Side-chain changes in a nanobody designed against a Halanaerobium YlxP-like protein

The target was a YlxP-like protein from Halanaerobium, or possibly one domain of it: MIIASCKLKLYLPGLSSLKDKRHIIKSLLQKSKNKFNVAAAELESQDYLQTAVIGVVTVGNDYRYLQSIMDKYLDFIDTFHEFSVDDYEVNISR

The starting binder was a nanobody (VHH): EVQLLESGGGEVQPGGSLRLSCAASGFIFSLNAMSWYRQAPGKQREWVSTISRNGDAYYAESVKGRFTISRDNAKNTLYLQMSSLRAEDTAVYYCARVVSSNDISSKANVSVWGQGTLVTVKP

Predicted structure:
């Protein structure tokens, strides 16, 4: 059993309310689960207006396949205009 | 631990060529964009070039046509081929791991710096 995870720290400029931030984050989490076989959640910074921390995780039996999935997930994240990525960390356990 | 180790610096005549290498360890190299920066004595560190995860290359205007960035993901190595070198290219060159491909030239997106390798272009 091999577990792949990605932790993303996001910057969301120009927001005036936490309601608007939560709408963006909820949409991201839903689109992540729709496009990829992942569990996804907001991890930290729920009370900060311009920062969010997101985690995704998946399981498989092939390290290189999971690496390619994480690469495609990062490409998908780069398509969003509502935020930029301040940091990310990918782990793939064997 | 994450490490970036540059090599290939040295002295060269104007018009000469050098190839810099950066050996990377401690992270999944293929999942990061990578950059070269340089710092001349008494000046701020400046962006030179970035290569994305998928191999797209970007260059500062001052080095376009003279420098080529490349990566070998199988060897976890970043390269900078420098040609037509000029006195103004004299600097310490730094390898950098970048965590965002959307802002290819910002030092704020560098997560790890190498120790640097000195390039000297003699008059």
């Amino acid at each position: 059993m091999i577990i792949a995870s990605c932790k993303l720290k996001l910057y969301l400029p120009g927001l005036s309310s936490l309601k608007d931030k939560r709408h963006i984050i909820k949409s991201l989490l839903q689109k992540s689960k729709n496009k990829f076989n992942v569990a996804a959640a907001e991890l930290e910074s729920q009370d900060y207006l311009q920062t969010a921390v997101i985690g995704v995780v998946t399981v498989g039996n092939d390290y290189r396949y999971l690496q390619s999935i994480m690469d495609k997930y990062l490409d998908f994240i780069d398509t969003f205009h509502e935020f930029s990525v301040d940091d990310y960390e990918v782990n793939i356990s064997r | 631990e994450v490490q970036l180790l540059e090599s290939g610096g040295g002295e060269v005549q104007p018009g000469g060529s050098l190839r810099l290498s950066c050996a990377a360890s401690g992270f999944i190299f293929s999942l990061n964009a990578m950059s070269w920066y340089r710092q001349a004595p008494g000046k701020q560190r400046e962006w030179v070039s970035t290569i994305s995860r998928n191999g797209d290359a970007y260059y500062a205007e001052s080095v376009k046509g003279r420098f080529t960035i490349s990566r070998d993901n199988a060897k976890n190595t970043l390269y900078l081929q420098m040609s037509s070198l000029r006195a103004e290219d004299t600097a310490v060159y730094y390898c950098a791991r970048v965590v965002s491909s959307n802002d290819i030239s910002s030092k704020a997106n560098v997560s790890v710096w190498g120790q640097g390798t000195l390039v000297t272009v003699k008059p």

The site on the target combined a helical face, running from Y63 to D78, with a strand running from V85 to I92 and the loop between them. The helix presented the acidic D71, D75 and D78 beside the nonpolar M70 and L74. Residues are numbered sequentially along each chain, without an antibody numbering scheme.

In the starting binder, I28, S30 and L31 of CDR1 gathered around target Q67, with I28 and L31 also reaching the strand. R53 of CDR2 faced the helix aspartates. In CDR3, V99 lay against target D87 and Y88, and S101 formed a hydrogen bond with target D78.

All structures and binding effects were computed rather than measured, and they may be mistaken. Each variant was made from, and compared with, the best design so far, called the reference.

1. The change S100F replaced a CDR3 serine that only grazed target V85. The predicted outcome was a large loss of affinity, and the starting design remained the reference. The variant could not be placed reliably on the target, so its contacts were unknown. The loop may have had no room for an aromatic ring at this point.

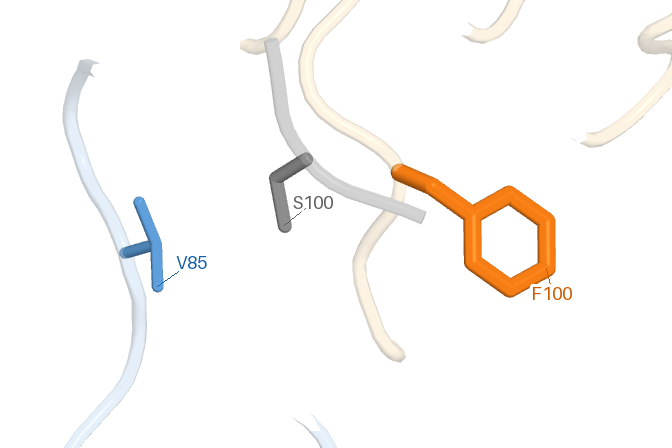
S100F near target V85, with the variant laid onto the earlier pose; in close-ups the old side chain is gray, the new one orange and target residues blue. In every panel, a dashed line is a polar contact in that particular model; the text counts only contacts that most of the models share.

2. In CDR1, I28L altered a residue that rested against target Q67 and I92. Modelled binding was diminished, and the change was dropped. No dependable pose emerged. Since the two side chains are alike in size and hydrophobicity, the result suggested that the branching of isoleucine close to the backbone suited this surface or the shape of the loop.

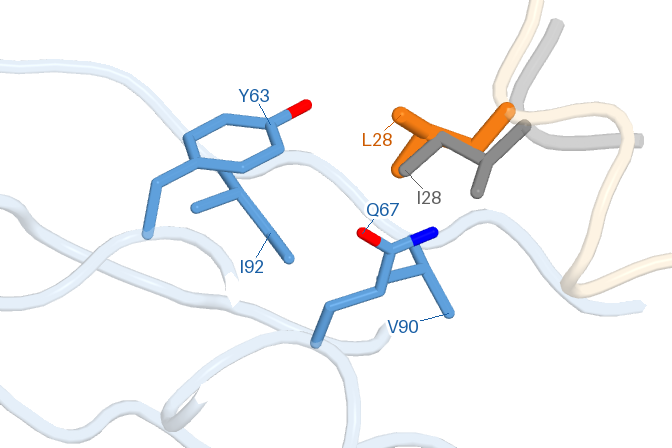
I28L with target Y63, Q67, V90 and I92.

3. N32D and R53G were made together. Binder N32 had brushed target Y88, while R53 had formed salt bridges with target D71, D75 and D78 and lain against L74. The pair sharply lowered predicted binding and was set aside without yielding a reliable pose. Removing a positive charge and adding a negative one probably suited the acidic site poorly, although the two effects could not be separated.

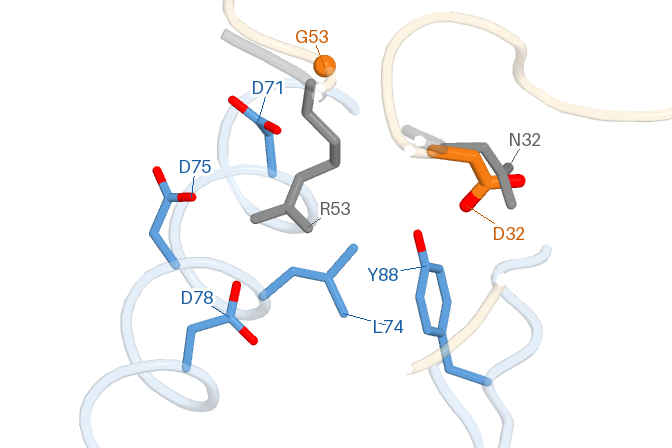
N32D and R53G, laid onto the earlier pose, with target D71, L74, D75, D78 and Y88.

4. R53H changed only the arginine that paired with the three aspartates of the target helix. Relative to the reference, the variant was predicted to bind far worse, so arginine stayed. Its placement was uncertain, but histidine is shorter and mostly uncharged at neutral pH, and it probably could not replace those salt bridges.

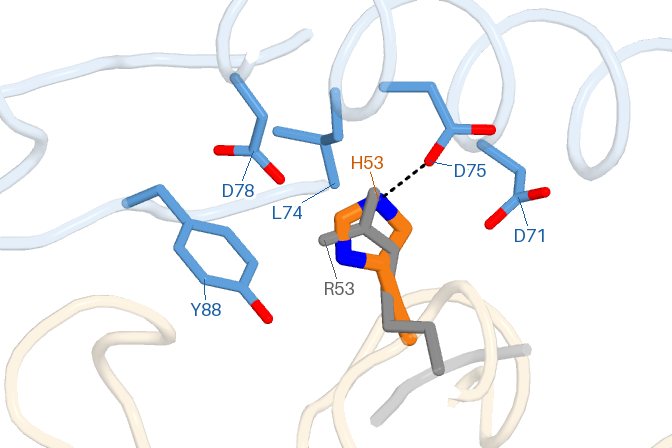
R53H with target D71, L74, D75, D78 and Y88.

5. N102K lengthened a CDR3 residue that had made no lasting contact with the target. A gain of affinity was predicted, and the variant became the reference. K102 lay against target D78 and formed hydrogen bonds to the backbone of F80 and F83, while binder I28 gained contact with target V90. The long, flexible lysine apparently carried its amino group to backbone carbonyls of the loop that asparagine could not reach.

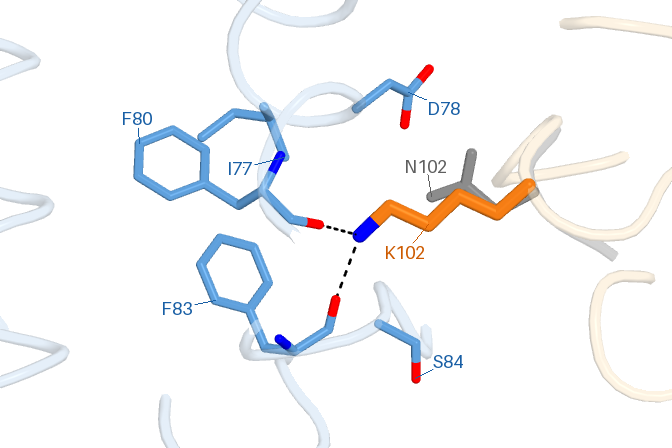
N102K with target I77, D78, F80, F83 and S84.

6. K107E reversed the charge of another CDR3 residue that lacked a stable partner on the target. Computed binding was essentially unaffected, and the reference was retained. The glutamate also found no steady partner, which probably explained why either charge was tolerated.

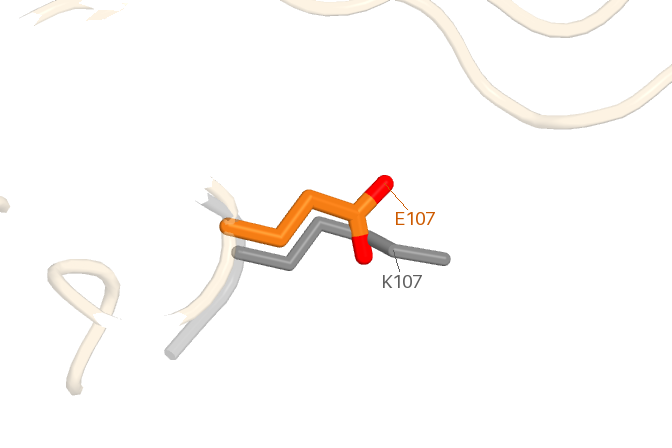
K107E, with no target residue near enough to be drawn.

7. S30A removed the CDR1 hydroxyl that had formed a hydrogen bond with target Q67. The change raised predicted binding and was carried forward. A30 only skimmed Q67, but binder R97 gained a hydrogen bond to the backbone of target Y88. An exposed hydrogen bond competes with water and may be worth little, so giving it up perhaps let the binder settle more favorably against the strand.

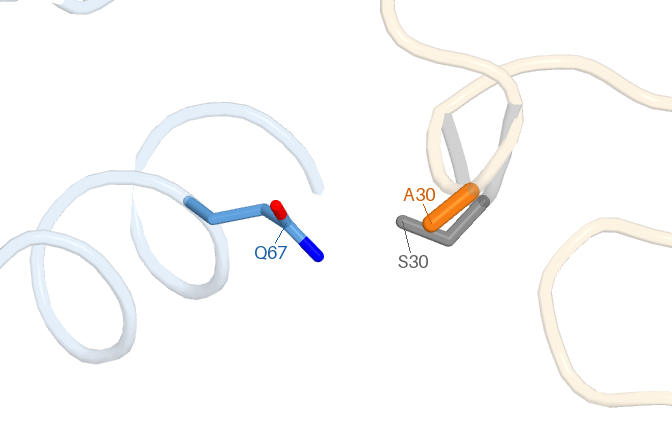
S30A beside target Q67.

8. R53N put a short amide in place of the arginine, which in this reference bridged to target D71 and D75 and rested on L74. The variant was expected to bind far more weakly than the reference and was discarded. It had no well-defined pose. Asparagine can form hydrogen bonds, but polarity without charge or reach seemed insufficient here.

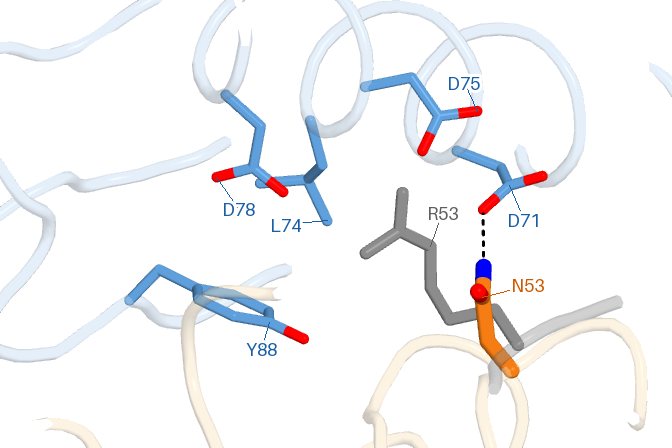
R53N with target D71, L74, D75, D78 and Y88.

9. A30P placed proline where the binder's alanine had lightly touched target Q67. The prediction was no appreciable change in affinity, and alanine was kept. P30 sat more closely against Q67, and binder I28 gained contact with target N91. The added contacts brought no evident benefit, perhaps because the constraint that proline places on the backbone offset them.

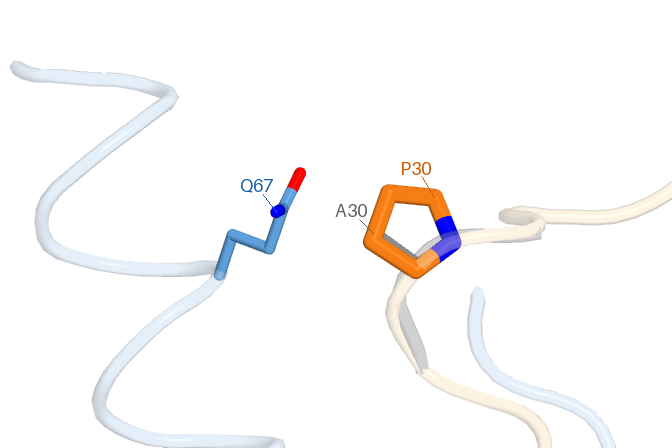
A30P beside target Q67.

10. S111D introduced an acid at a CDR3 position in marginal contact with target D87. Predicted binding was weakened, and the change was not kept. D111 lay close to the like-charged D87, and the hydrogen bond from binder R97 to the backbone of target Y88 disappeared. Repulsion between the carboxylates was the likely cause.

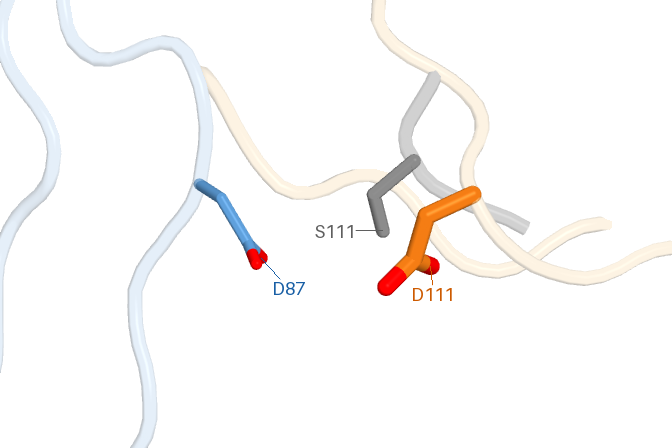
S111D beside target D87.

11. R53S substituted a small hydroxyl side chain for the arginine that engaged target D71, L74 and D75. It greatly lowered computed binding, leaving the reference in place. No trustworthy complex was obtained, but serine presumably supplied neither the charge for the aspartates nor the aliphatic length to cover the leucine.

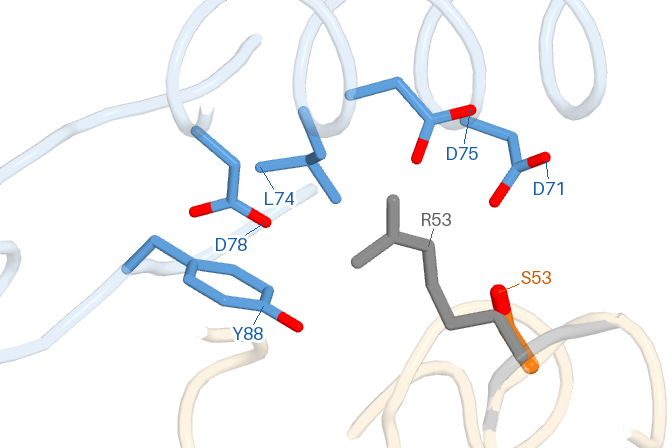
R53S, laid onto the earlier pose, with target D71, L74, D75, D78 and Y88.

12. I28S was combined with R53V. Binder I28 had lain against target V90 and I92, and R53 against target D71, L74 and D75. Compared with the reference, the variant bound far worse in the prediction and was dropped. Its pose was unresolved. Nonpolar contact with the strand and charge pairing with the helix were probably both forfeited, in unknown proportion.

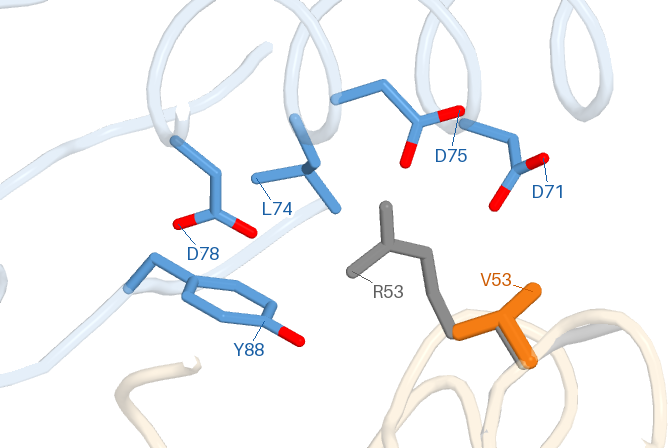
R53V, laid onto the earlier pose, with target D71, L74, D75, D78 and Y88.

13. A33I in CDR1 was paired with K107E in CDR3; neither original residue had touched the target consistently. The predicted outcome was a gain of affinity, and both changes entered the reference. I33 just reached target Y88, E107 remained without a partner, and binder I28 gained contact with target N91. Because K107E alone had been neutral in an earlier reference, A33I was the likelier contributor. Its slight contact explained little, though the larger side chain may have braced CDR1.

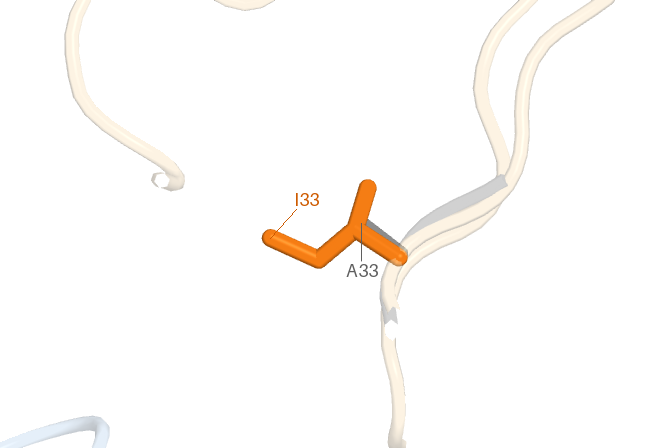
A33I, with no target residue near enough to be drawn.

14. L31I was made together with K102N. Binder L31 had nestled among target Q67, M70, D71 and V90, with its backbone hydrogen-bonded to Y88, and K102 had engaged target D78, F80 and F83. Modelled binding was severely diminished, and neither change was kept. I31 retained only the contact with V90, while N102 bonded to the backbone of D78 instead of the loop. Both positions lost interactions, so neither could take sole blame.

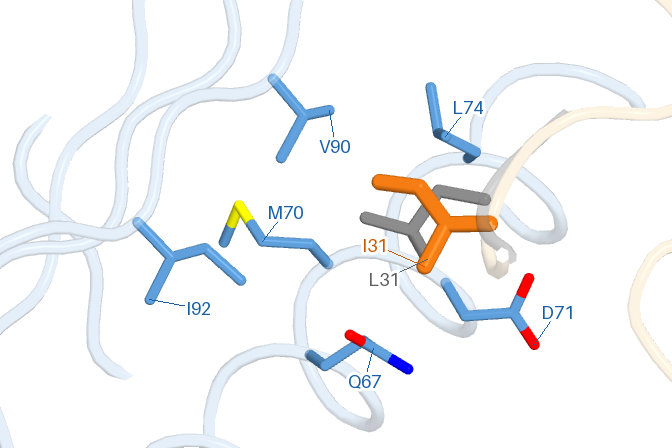
L31I with target Q67, M70, D71, L74, V90 and I92.

15. V98L enlarged a CDR3 residue in glancing contact with target Y88. The change lowered predicted binding, and valine was retained. Leucine touched Y88 just as lightly, while binder R97 lost its hydrogen bond to that residue's backbone. The different shape may have disturbed the neighboring arginine without adding useful contact.

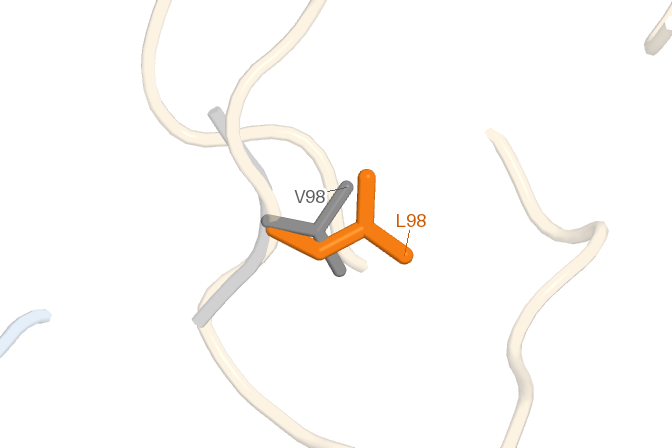
V98L, with no target residue near enough to be drawn.

16. L31F placed an aromatic ring where leucine had fitted among target Q67, M70, D71 and V90. The variant was predicted to bind far worse than the reference and was set aside. F31 kept those contacts and the backbone hydrogen bond to target Y88, and it also reached I92. However, binder I28 lost its hold on target V90, N91 and I92, suggesting that the ring gained ground by displacing its neighbor.

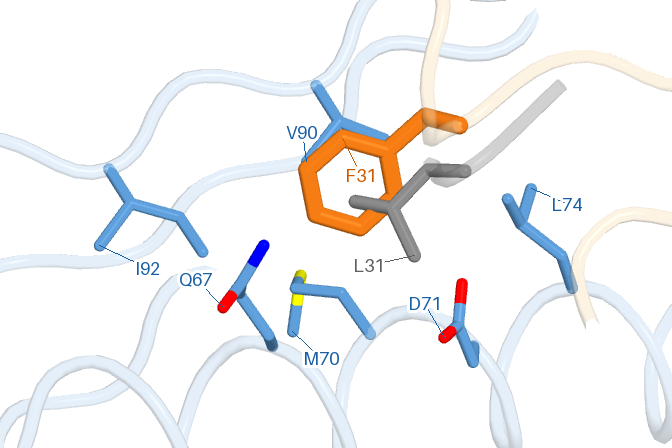
L31F with target Q67, M70, D71, L74, V90 and I92.

17. L31Y and R53I together replaced the leucine lying between the target's helix and strand and the arginine paired with target D71 and D75. A large loss of affinity was computed, and the reference stood. No pose was reliable enough to assign contacts. Crowding at binder position 31 and loss of charge at 53 were both plausible, given the earlier single changes.

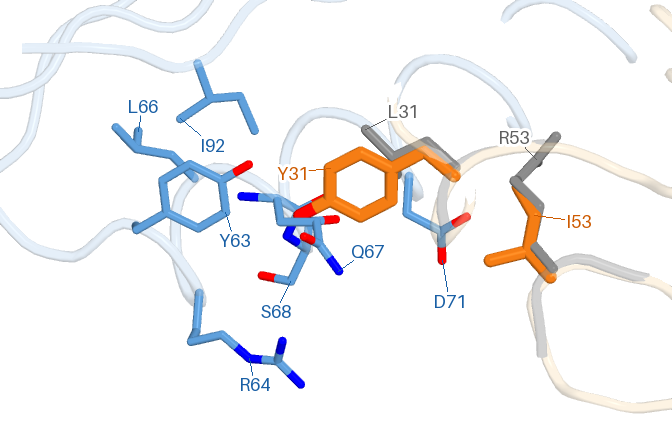
L31Y and R53I, laid onto the earlier pose, with target Y63, R64, L66, Q67, S68, D71 and I92.

18. A30I was combined with R53K. Binder A30 had grazed target Q67, and R53 had engaged target D71, L74 and D75. Predicted binding was greatly reduced, and the pair was discarded. The binder shifted: K53 formed a salt bridge with target D78 instead, I30 had no stable contact, and binder I28 and L31 lost target N91 and M70, respectively. Positive charge alone may not have been enough at position 53, although A30I could also have caused the shift.

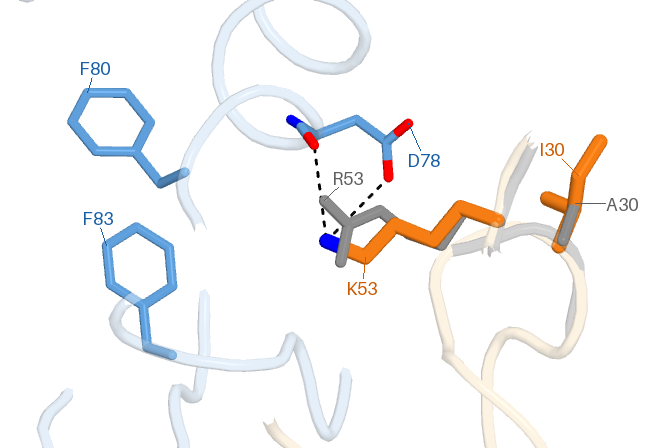
A30I and R53K, with the old binder laid onto the new pose, near target D78, F80 and F83.

19. K102F replaced the lysine that lay against target D78 and bonded to the backbone of F80 and F83. The change sharply lowered modelled binding and was not adopted. F102 found no steady contact, and the disruption extended along CDR3: R97 and S100 lost hydrogen bonds to target Y88 and D78, respectively, and V99 parted from target V85. A ring with no hydrogen-bond donor probably could not secure this end of the interface.

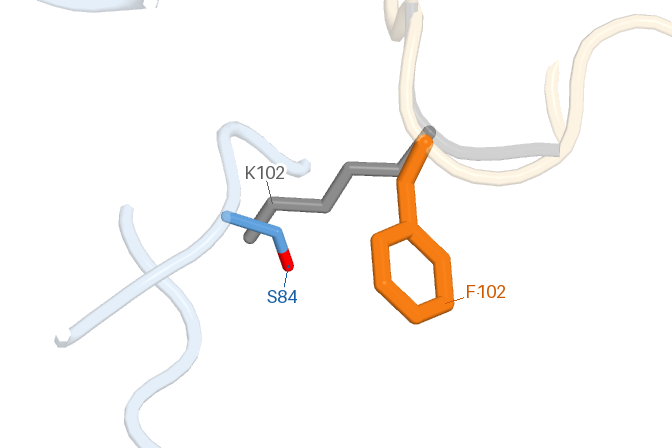
K102F, with the old binder laid onto the new pose, near target S84.

The best design overall was variant 13, which carried S30A, A33I, N102K and K107E and was predicted to bind far better than the start, with a confidently modelled interface. Its sequence was: EVQLLESGGGEVQPGGSLRLSCAASGFIFALNIMSWYRQAPGKQREWVSTISRNGDAYYAESVKGRFTISRDNAKNTLYLQMSSLRAEDTAVYYCARVVSSKDISSEANVSVWGQGTLVTVKP

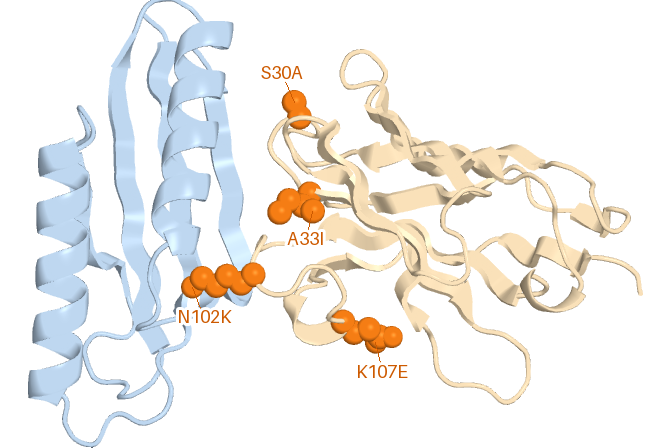
The final complex, with the target pale blue, the binder pale orange and the side chains that differ from the start as orange spheres.

Taken together, the predictions favored a binder that met the target's acidic residues and loop backbone with long, positively charged side chains. Binder R53 paired with target D71 and D75 while covering L74, and every variant lacking it fared far worse, although lysine was tried only alongside another change. Lysine at binder position 102, preferred over asparagine and phenylalanine, reached the backbone of target F80 and F83. Binder R97 formed a salt bridge with target D87 and a hydrogen bond to the backbone of Y88. Smaller polar residues supported these contacts, with binder S100 and S101 bonding to target D78 and binder N32 to target Y88.

On the nonpolar surface, the predictions favored aliphatic side chains of a particular shape: isoleucine at binder position 28 against target V90, N91 and I92, and leucine at 31 between helix and strand. Binder V99 covered the other end of the strand, and valine was preferred to leucine beside it at 98. Alanine or proline served at binder position 30, isoleucine probably helped at 33, and 107 accepted either charge. The predictions argued against replacing the binder's R53, placing aromatic rings at its positions 31, 100 or 102, and bringing an acid close to target D87.